User: How does a small binder grip a mostly helical surface where exposed aromatic rings lie among long, charged side chains?

Model: It has to cover the greasy patches while giving nearby charges either a partner or access to water. Which proteins are involved?

User: The target is the sigma 54 modulation protein / S30EA ribosomal protein from Bythopirellula: MRLSTRFKGIDRSGNLQSLIERRIYFALSRFSPRVTSVSVVVEDINGDRGGIDKRCQISIKLDRKDELRVDATHADVEGAVSLAANRAGRIVQRKLELWRSAQRQCKHSQKPTEQYDDVIPTD

The starting design is a 65-residue minibinder: SELYELMDEFFDQLGPEFFREFMRYNERFFERFRDDELDELSFEELDELFYERLKRFYKRYVRNN

Co-folded model of the target and the binder:
Amino acid sequence: MRLSTRFKGIDRSGNLQSLIERRIYFALSRFSPRVTSVSVVVEDINGDRGGIDKRCQISIKLDRKDELRVDATHADVEGAVSLAANRAGRIVQRKLELWRSAQRQCKHSQKPTEQYDDVIPTD
Amino acid sequence: SELYELMDEFFDQLGPEFFREFMRYNERFFERFRDDELDELSFEELDELFYERLKRFYKRYVRNN
Repeated sequence: MRLSTRFKGIDRSGNLQSLIERRIYFALSRFSPRVTSVSVVVEDINGDRGGIDKRCQISIKLDRKDELRVDATHADVEGAVSLAANRAGRIVQRKLELWRSAQRQCKHSQKPTEQYDDVIPTD
Repeated sequence: SELYELMDEFFDQLGPEFFREFMRYNERFFERFRDDELDELSFEELDELFYERLKRFYKRYVRNN
């Protein structure tokens, strides 16, 4: 899993770089067998003080060429990074679950009728 | 969770460089898997492999550094 970062209107710092890496590795590193690359862009939207004016965009490339993108905005860059990273983890997990569900449907359609446990949806 | 607590400790102790090296180490392990084998791994199995490989890599990393 390759990680790249870009800063737009925000001063690059070792502390900010380390924070971004920490949030990305925590959110995505367990999925790394399926993640080819991650690109993070942090941006000051307004350049003004105050308000919700920091943006973090995370683009994720998966090993099947799927690309996923999440965005978050917050009053500070740390908040934007944390929100976006959390969303990135959720969207990747959801995508991989859909892949596994699709593969299981394919295997089931190839089998003769089997005695399905009565795994009734409810009740 | 136990995994996230361990990751916090390792990041605090060793910084992002440890995780960059771990990513390479862990990716080489999974290069041996076919695509269908990767699809058969549950998230629980992936988490268990990640946790065990992280611990193994840590022991090796601190011995060499």

Model: All structures and binding effects here are computed predictions, not measurements. Each round is compared with the parent sequence, the best design so far. Replaced residues are the binder's, and the partners they contact are the target's.

User: D12 forms a salt bridge with R22, and F43 rests against F31, Q93, L96 and E97. True or false: D12G/F43Y costs some binding.

Model: True, binding is predicted to fall. G12 loses the bridge, and Y43 trades L96 for R30. Either change could be responsible.

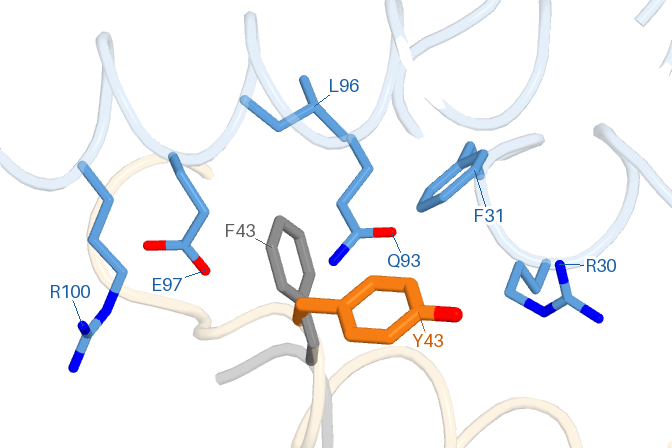
F43Y beside target R30, F31, Q93, L96 and E97, with the old side chain gray, the new one orange and target residues blue. Each close-up shows one of several predicted models, with close polar atoms joined by dashes; only those that persist from model to model count as bonds in the text.

User: F19 lies against Y25, E27 hydrogen-bonds to M1's backbone, F30 covers P33, and L46 grazes it. Does F19M/E27R/F30L/L46Q undermine binding?

Model: Yes, severely, in the prediction. No reliable pose emerges, so contacts cannot explain it, though losing aromatic rings may contribute.

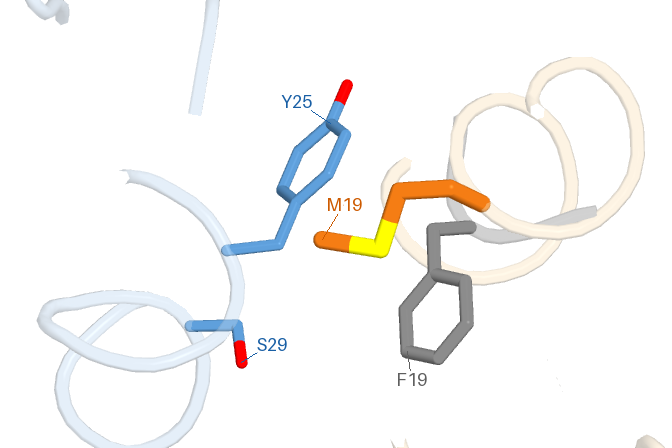
F19M near target Y25 and S29, with the variant laid onto the earlier pose.

User: Does M23T/D35W/S42W/F43T weaken or strengthen binding? M23 touches Y25 and S29, D35 bridges R34 and R64, S42 brushes R100, and F43 sits against F31 and its neighbours.

Model: Predicted binding weakens greatly. The binder's placement is uncertain, leaving no single replacement to blame.

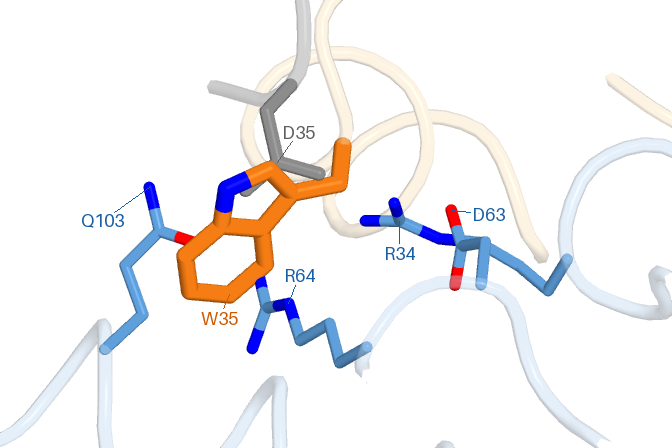
D35W near target R34, D63 and R64, with the variant overlaid on the earlier pose.

User: Is D8E/R20Y/M23D/D39E a stronger binder? D8 pairs with R22, R20 with E21, and D39 with R34 and R64, while M23 lies on Y25 and S29.

Model: No, it is predicted to be far weaker. E8 adds R23, but Y20 only hydrogen-bonds to E21, and E39 loses R34. D23 puts a charge against Y25's ring, where shedding water is probably costly.

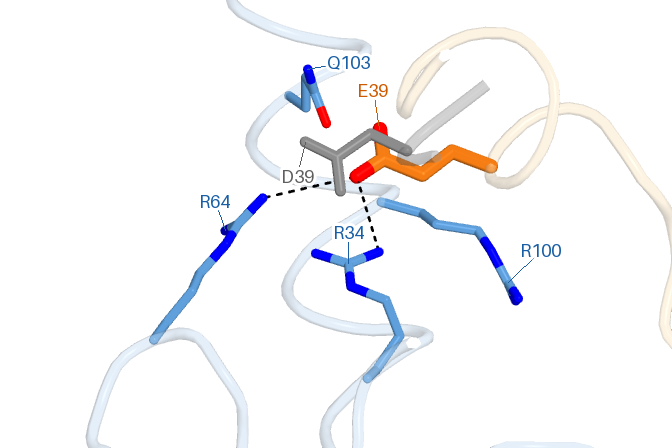
D39E among target R34, R64, R100 and Q103.

User: N26 grazes S32, E27 bonds to M1's backbone, F30 covers P33, and D35 bridges R34 and R64. Could N26D/E27K/F30Y/D35A tighten the hold?

Model: No, the modelled hold is much looser. The binder shifts, with D26 bonding to Y25 and Y30 spreading over S29, R30 and P33. A35 cannot form salt bridges, which may matter.

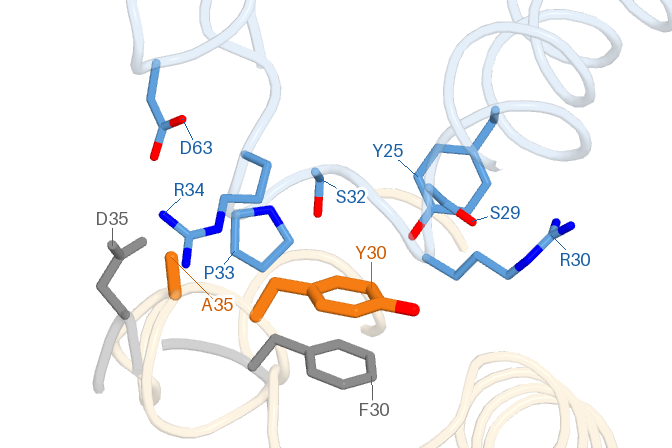
D35A and F30Y near target S29, R30, P33 and R34, with the old binder laid onto the new pose.

User: True or false: M23F/F30I/D36G/D39M sacrifices binding. M23 touches Y25 and S29, F30 touches P33, D36 skims Q103, and D39 bridges R34 and R64.

Model: True, a large loss is predicted. F23 also reaches M1 and S32, and M39 lies against R34 and W99, but the pose moves and binder D35 and L38 lose target R34. Extra packing apparently fails to compensate.

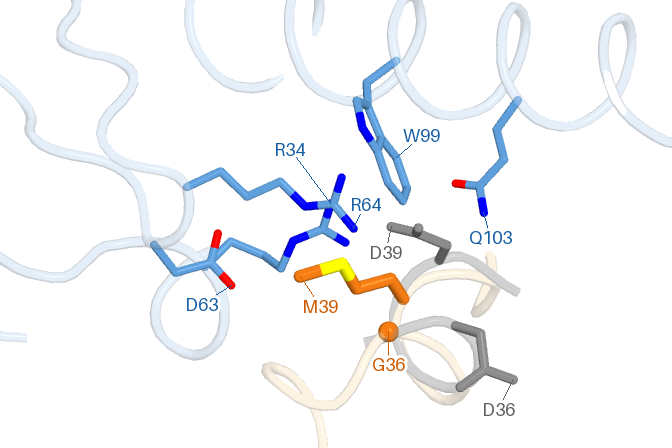
D39M and D36G near target R34, R64, W99 and Q103.

User: L38 leans on R34, and E40 pairs with K107. Does L38D/E40D undermine the parent sequence?

Model: Yes, heavily, by prediction. D40 switches to R104, while D38 leaves R34 and hardly reaches R100. Arginine has a greasy stem, which leucine probably suits better than aspartate does.

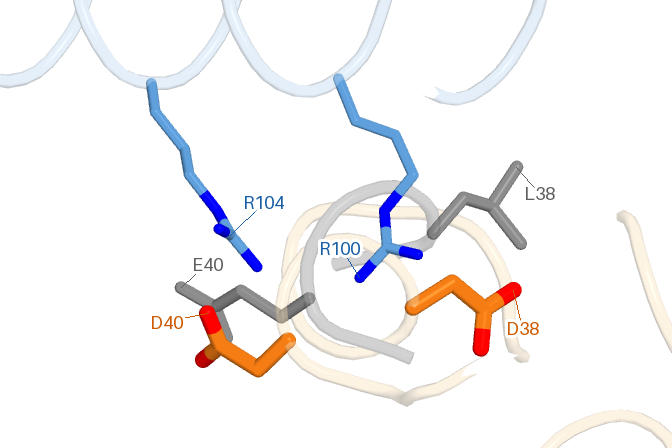
L38D and E40D near target R100 and R104, with the old binder overlaid on the new pose.

User: F30 covers P33, while D39 bridges R34 and R64 and touches Q103. Does F30R/D39N weaken or strengthen binding?

Model: It strengthens predicted binding and becomes the parent sequence. Binder R30 still covers P33 and adds a salt bridge to D63, despite nearby target R34. N39 gives up its bridges for hydrogen bonds to Q103 and W99's backbone. An amide can donate hydrogen bonds where a carboxylate cannot, which may help, though the replacements share the credit.

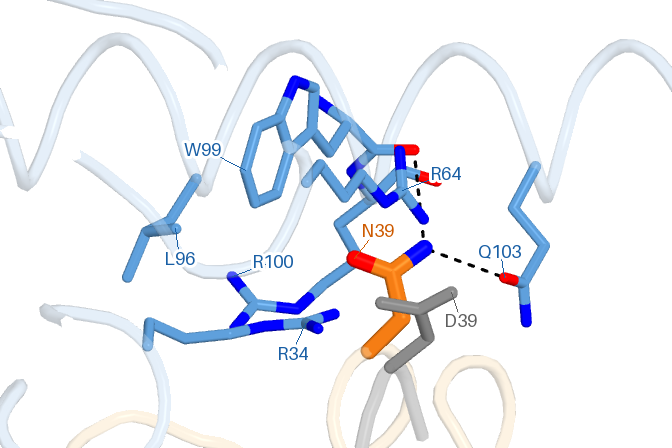
D39N among target R34, R64, W99, R100 and Q103.

User: F29 only brushes P33, as D36 does Q103. Is F29S/D36N a stronger binder?

Model: No, it is computed to be weaker. S29 has no lasting contact, N36 still skims Q103, and binder R30 loses D63. Perhaps the ring helped position its neighbour.

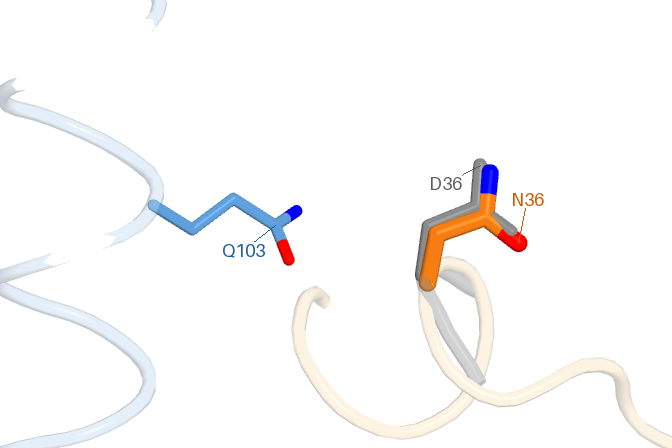
D36N beside target Q103.

User: Could P16W/R20K give a tighter hold? P16 grazes S18 and E21, and R20 pairs with E21.

Model: No, a far looser one is expected. W16 reaches E21 and Y25, but K20 has no stable partner. Lysine keeps the charge but may lack the reach and geometry of arginine.

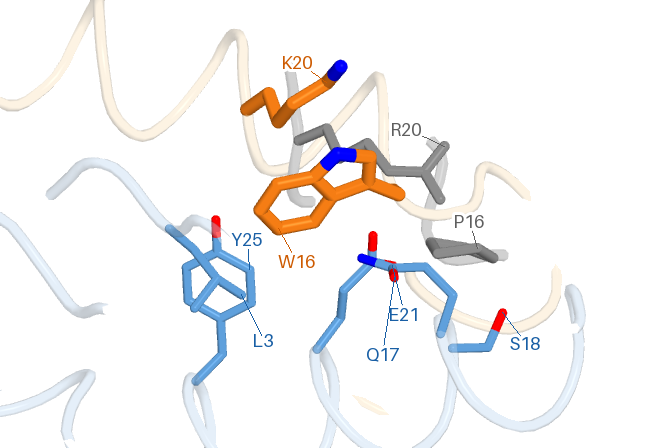
P16W and R20K near target S18, E21 and Y25.

User: Y4 touches F26, E40 pairs with K107, F43 contacts R30, F31, Q93, L96 and E97, and L46 skims R30. True or false: Y4F/E40R/F43L/L46Q costs binding.

Model: False; predicted binding is about level, and the parent sequence stays. F4 keeps F26, and L43 keeps Q93, L96 and E97. R40 faces K107's like charge, and binder R30 swaps D63 for backbone hydrogen bonds, so gains and losses may cancel.

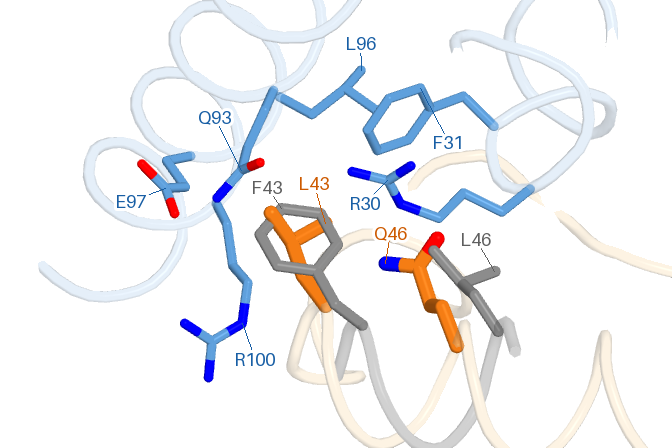
F43L and L46Q near target R30, F31, Q93, L96 and E97.

User: M7 lies across Y25 and F26, and D8 bridges R22. Does M7S/D8L undermine that grip?

Model: Yes, drastically, in the prediction. No dependable pose forms, but serine plausibly leaves the rings uncovered, and leucine cannot pair with arginine's charge.

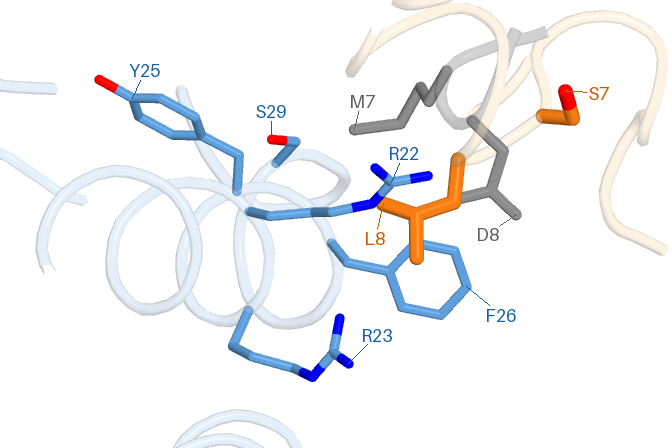
D8L and M7S near target R22, Y25 and F26, with the variant laid onto the earlier pose.

User: Does D35A/L38I/E40D/F43Y weaken or strengthen binding? D35 bridges R34 and R64, L38 touches P33 and R34, E40 pairs with K107, and F43 occupies the F31 patch.

Model: Modelled binding weakens sharply. I38 and D40 keep their partners, and Y43 bonds to the Q93 and E97 backbones. However, A35 loses contact and binder R30 loses D63, suggesting that this charged cluster matters.

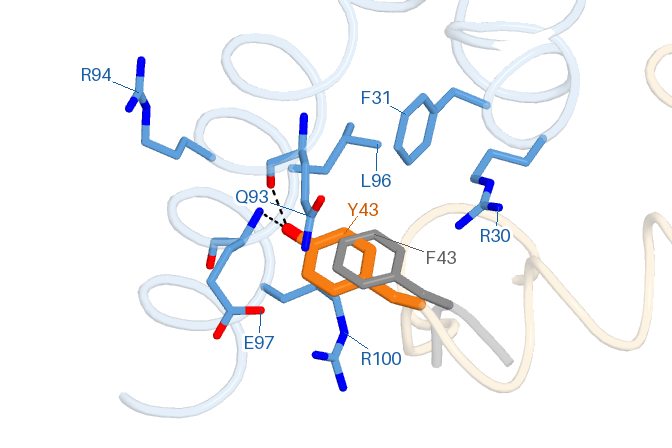
F43Y among target F31, Q93, L96 and E97.

User: D8 pairs with R22, R20 pairs with E21, F29 brushes P33, and F43 sits by F31. Is D8E/R20W/F29L/F43Y stronger?

Model: No, it is predicted to be much weaker. E8 keeps R22 and Y43 bonds to target R30, but W20 loses E21 and binder N39 leaves W99. Those losses are plausible causes.

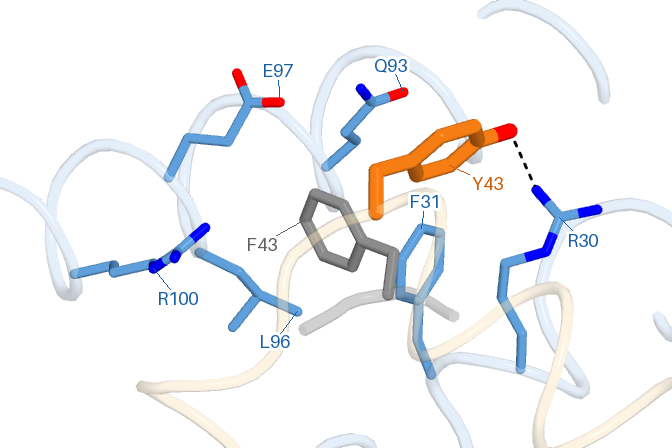
F43Y beside target R30, F31 and Q93.

User: E27 pairs with R2, binder R30 covers P33 and bridges D63, D36 skims Q103, and L41's backbone bonds to R100. Could E27I/R30E/D36R/L41V tighten the hold?

Model: No, the computed hold loosens greatly. The pose shifts, I27 loses R2, and E30 bonds to S32 without D63. Binder D35 also loses target R34, so disrupted charge pairing is a likely cause.

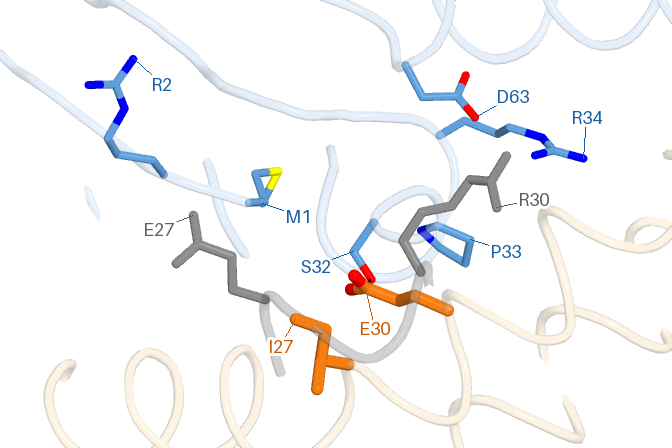
R30E and E27I near target R2, S32, P33 and D63.

User: True or false: Y4F/N39H/S42G/F50G costs binding. Y4 touches F26, N39 bonds to W99, R100 and Q103, S42 grazes R100, and F50 touches S29.

Model: True, the predicted loss is large, with no trustworthy pose. Glycine may destabilize the binder's fourth helix, but the cause is unresolved.

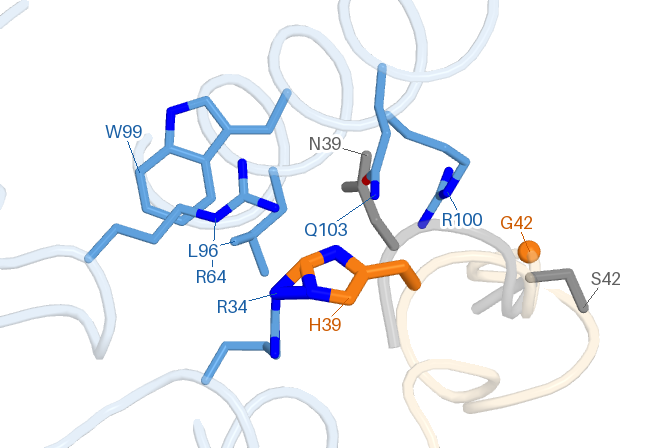
N39H and S42G near target W99, R100 and Q103.

User: F29 brushes P33, D36 skims Q103, E40 bridges K107, and D47 bridges target R30. Does F29T/D36N/E40D/D47P undermine binding?

Model: Yes, badly, according to the prediction. D40 loses K107, P47 only touches target R30, and binder R30 loses P33 and D63. Proline may also distort its helix.

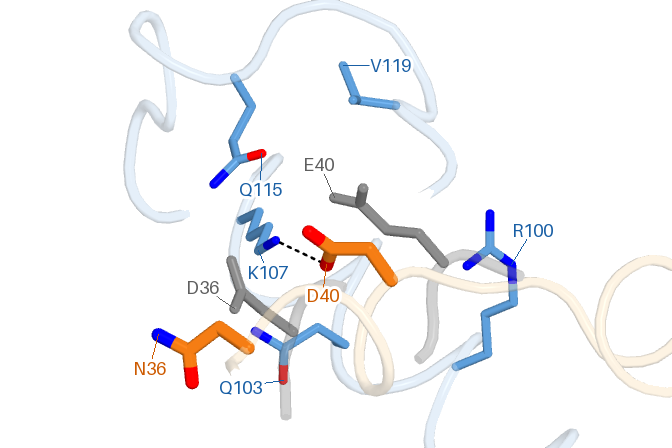
E40D and D36N near target R100, Q103 and K107.

User: D8 bridges R22, F11 touches E21 and R22, D47 bridges target R30, and F50 touches S29. Does D8E/F11W/D47S/F50H weaken or strengthen binding?

Model: Predicted binding strengthens, and this becomes the parent sequence. E8 keeps R22 and adds F26, while the larger W11 also reaches S18 and F26. S47 hydrogen-bonds to target R30, and H50 to S29's side chain and backbone. Broader packing and well-placed polar groups probably outweigh the salt bridges lost at binder positions 12 and 47. D8E also appeared in poorer variants, so it cannot take the credit alone.

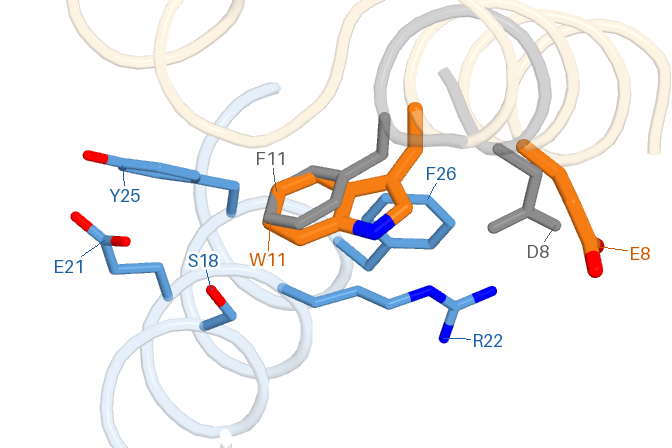
F11W and D8E against target S18, E21, R22 and F26.

User: Which design is best overall?

Model: The one carrying F30R/D39N and D8E/F11W/D47S/F50H, with a confidently modelled interface and far better predicted binding than the start: SELYELMEEFWDQLGPEFFREFMRYNERFRERFRDDELNELSFEELSELHYERLKRFYKRYVRNN

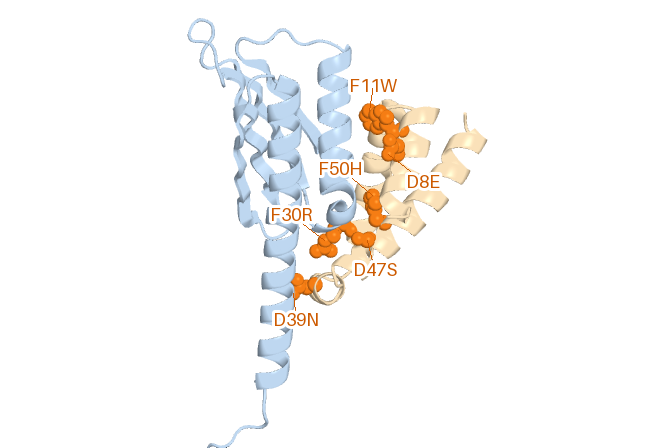
The final complex, with the target pale blue, the binder pale orange and side chains that differ from the start as orange spheres.

User: What does this target want from a binder?

Model: The predictions favor hydrophobic cover for target Y25 and F26, supplied by binder Y4, M7, W11, F19 and M23. Binder L38 suits target P33 and R34, and binder F43 suits the F31 and Q93 patch, where leucine also seems tolerable.

Around that packing, they favor acids at binder 8 and 35, facing target R22 and the R34/R64 pair, and arginines at binder 20 and 30, facing target E21 and D63. Binder 39 favors an amide beside target W99 and Q103, while 47 and 50 suit hydrogen-bonding side chains beside target R30 and S29.

They disfavor variants that replace binder R20, M23 or D35, shorten E40 to aspartate, put tyrosine at 43, or add glycine or proline to the fourth helix. All of those came with other replacements, so they are cautions about combinations rather than verdicts on single residues.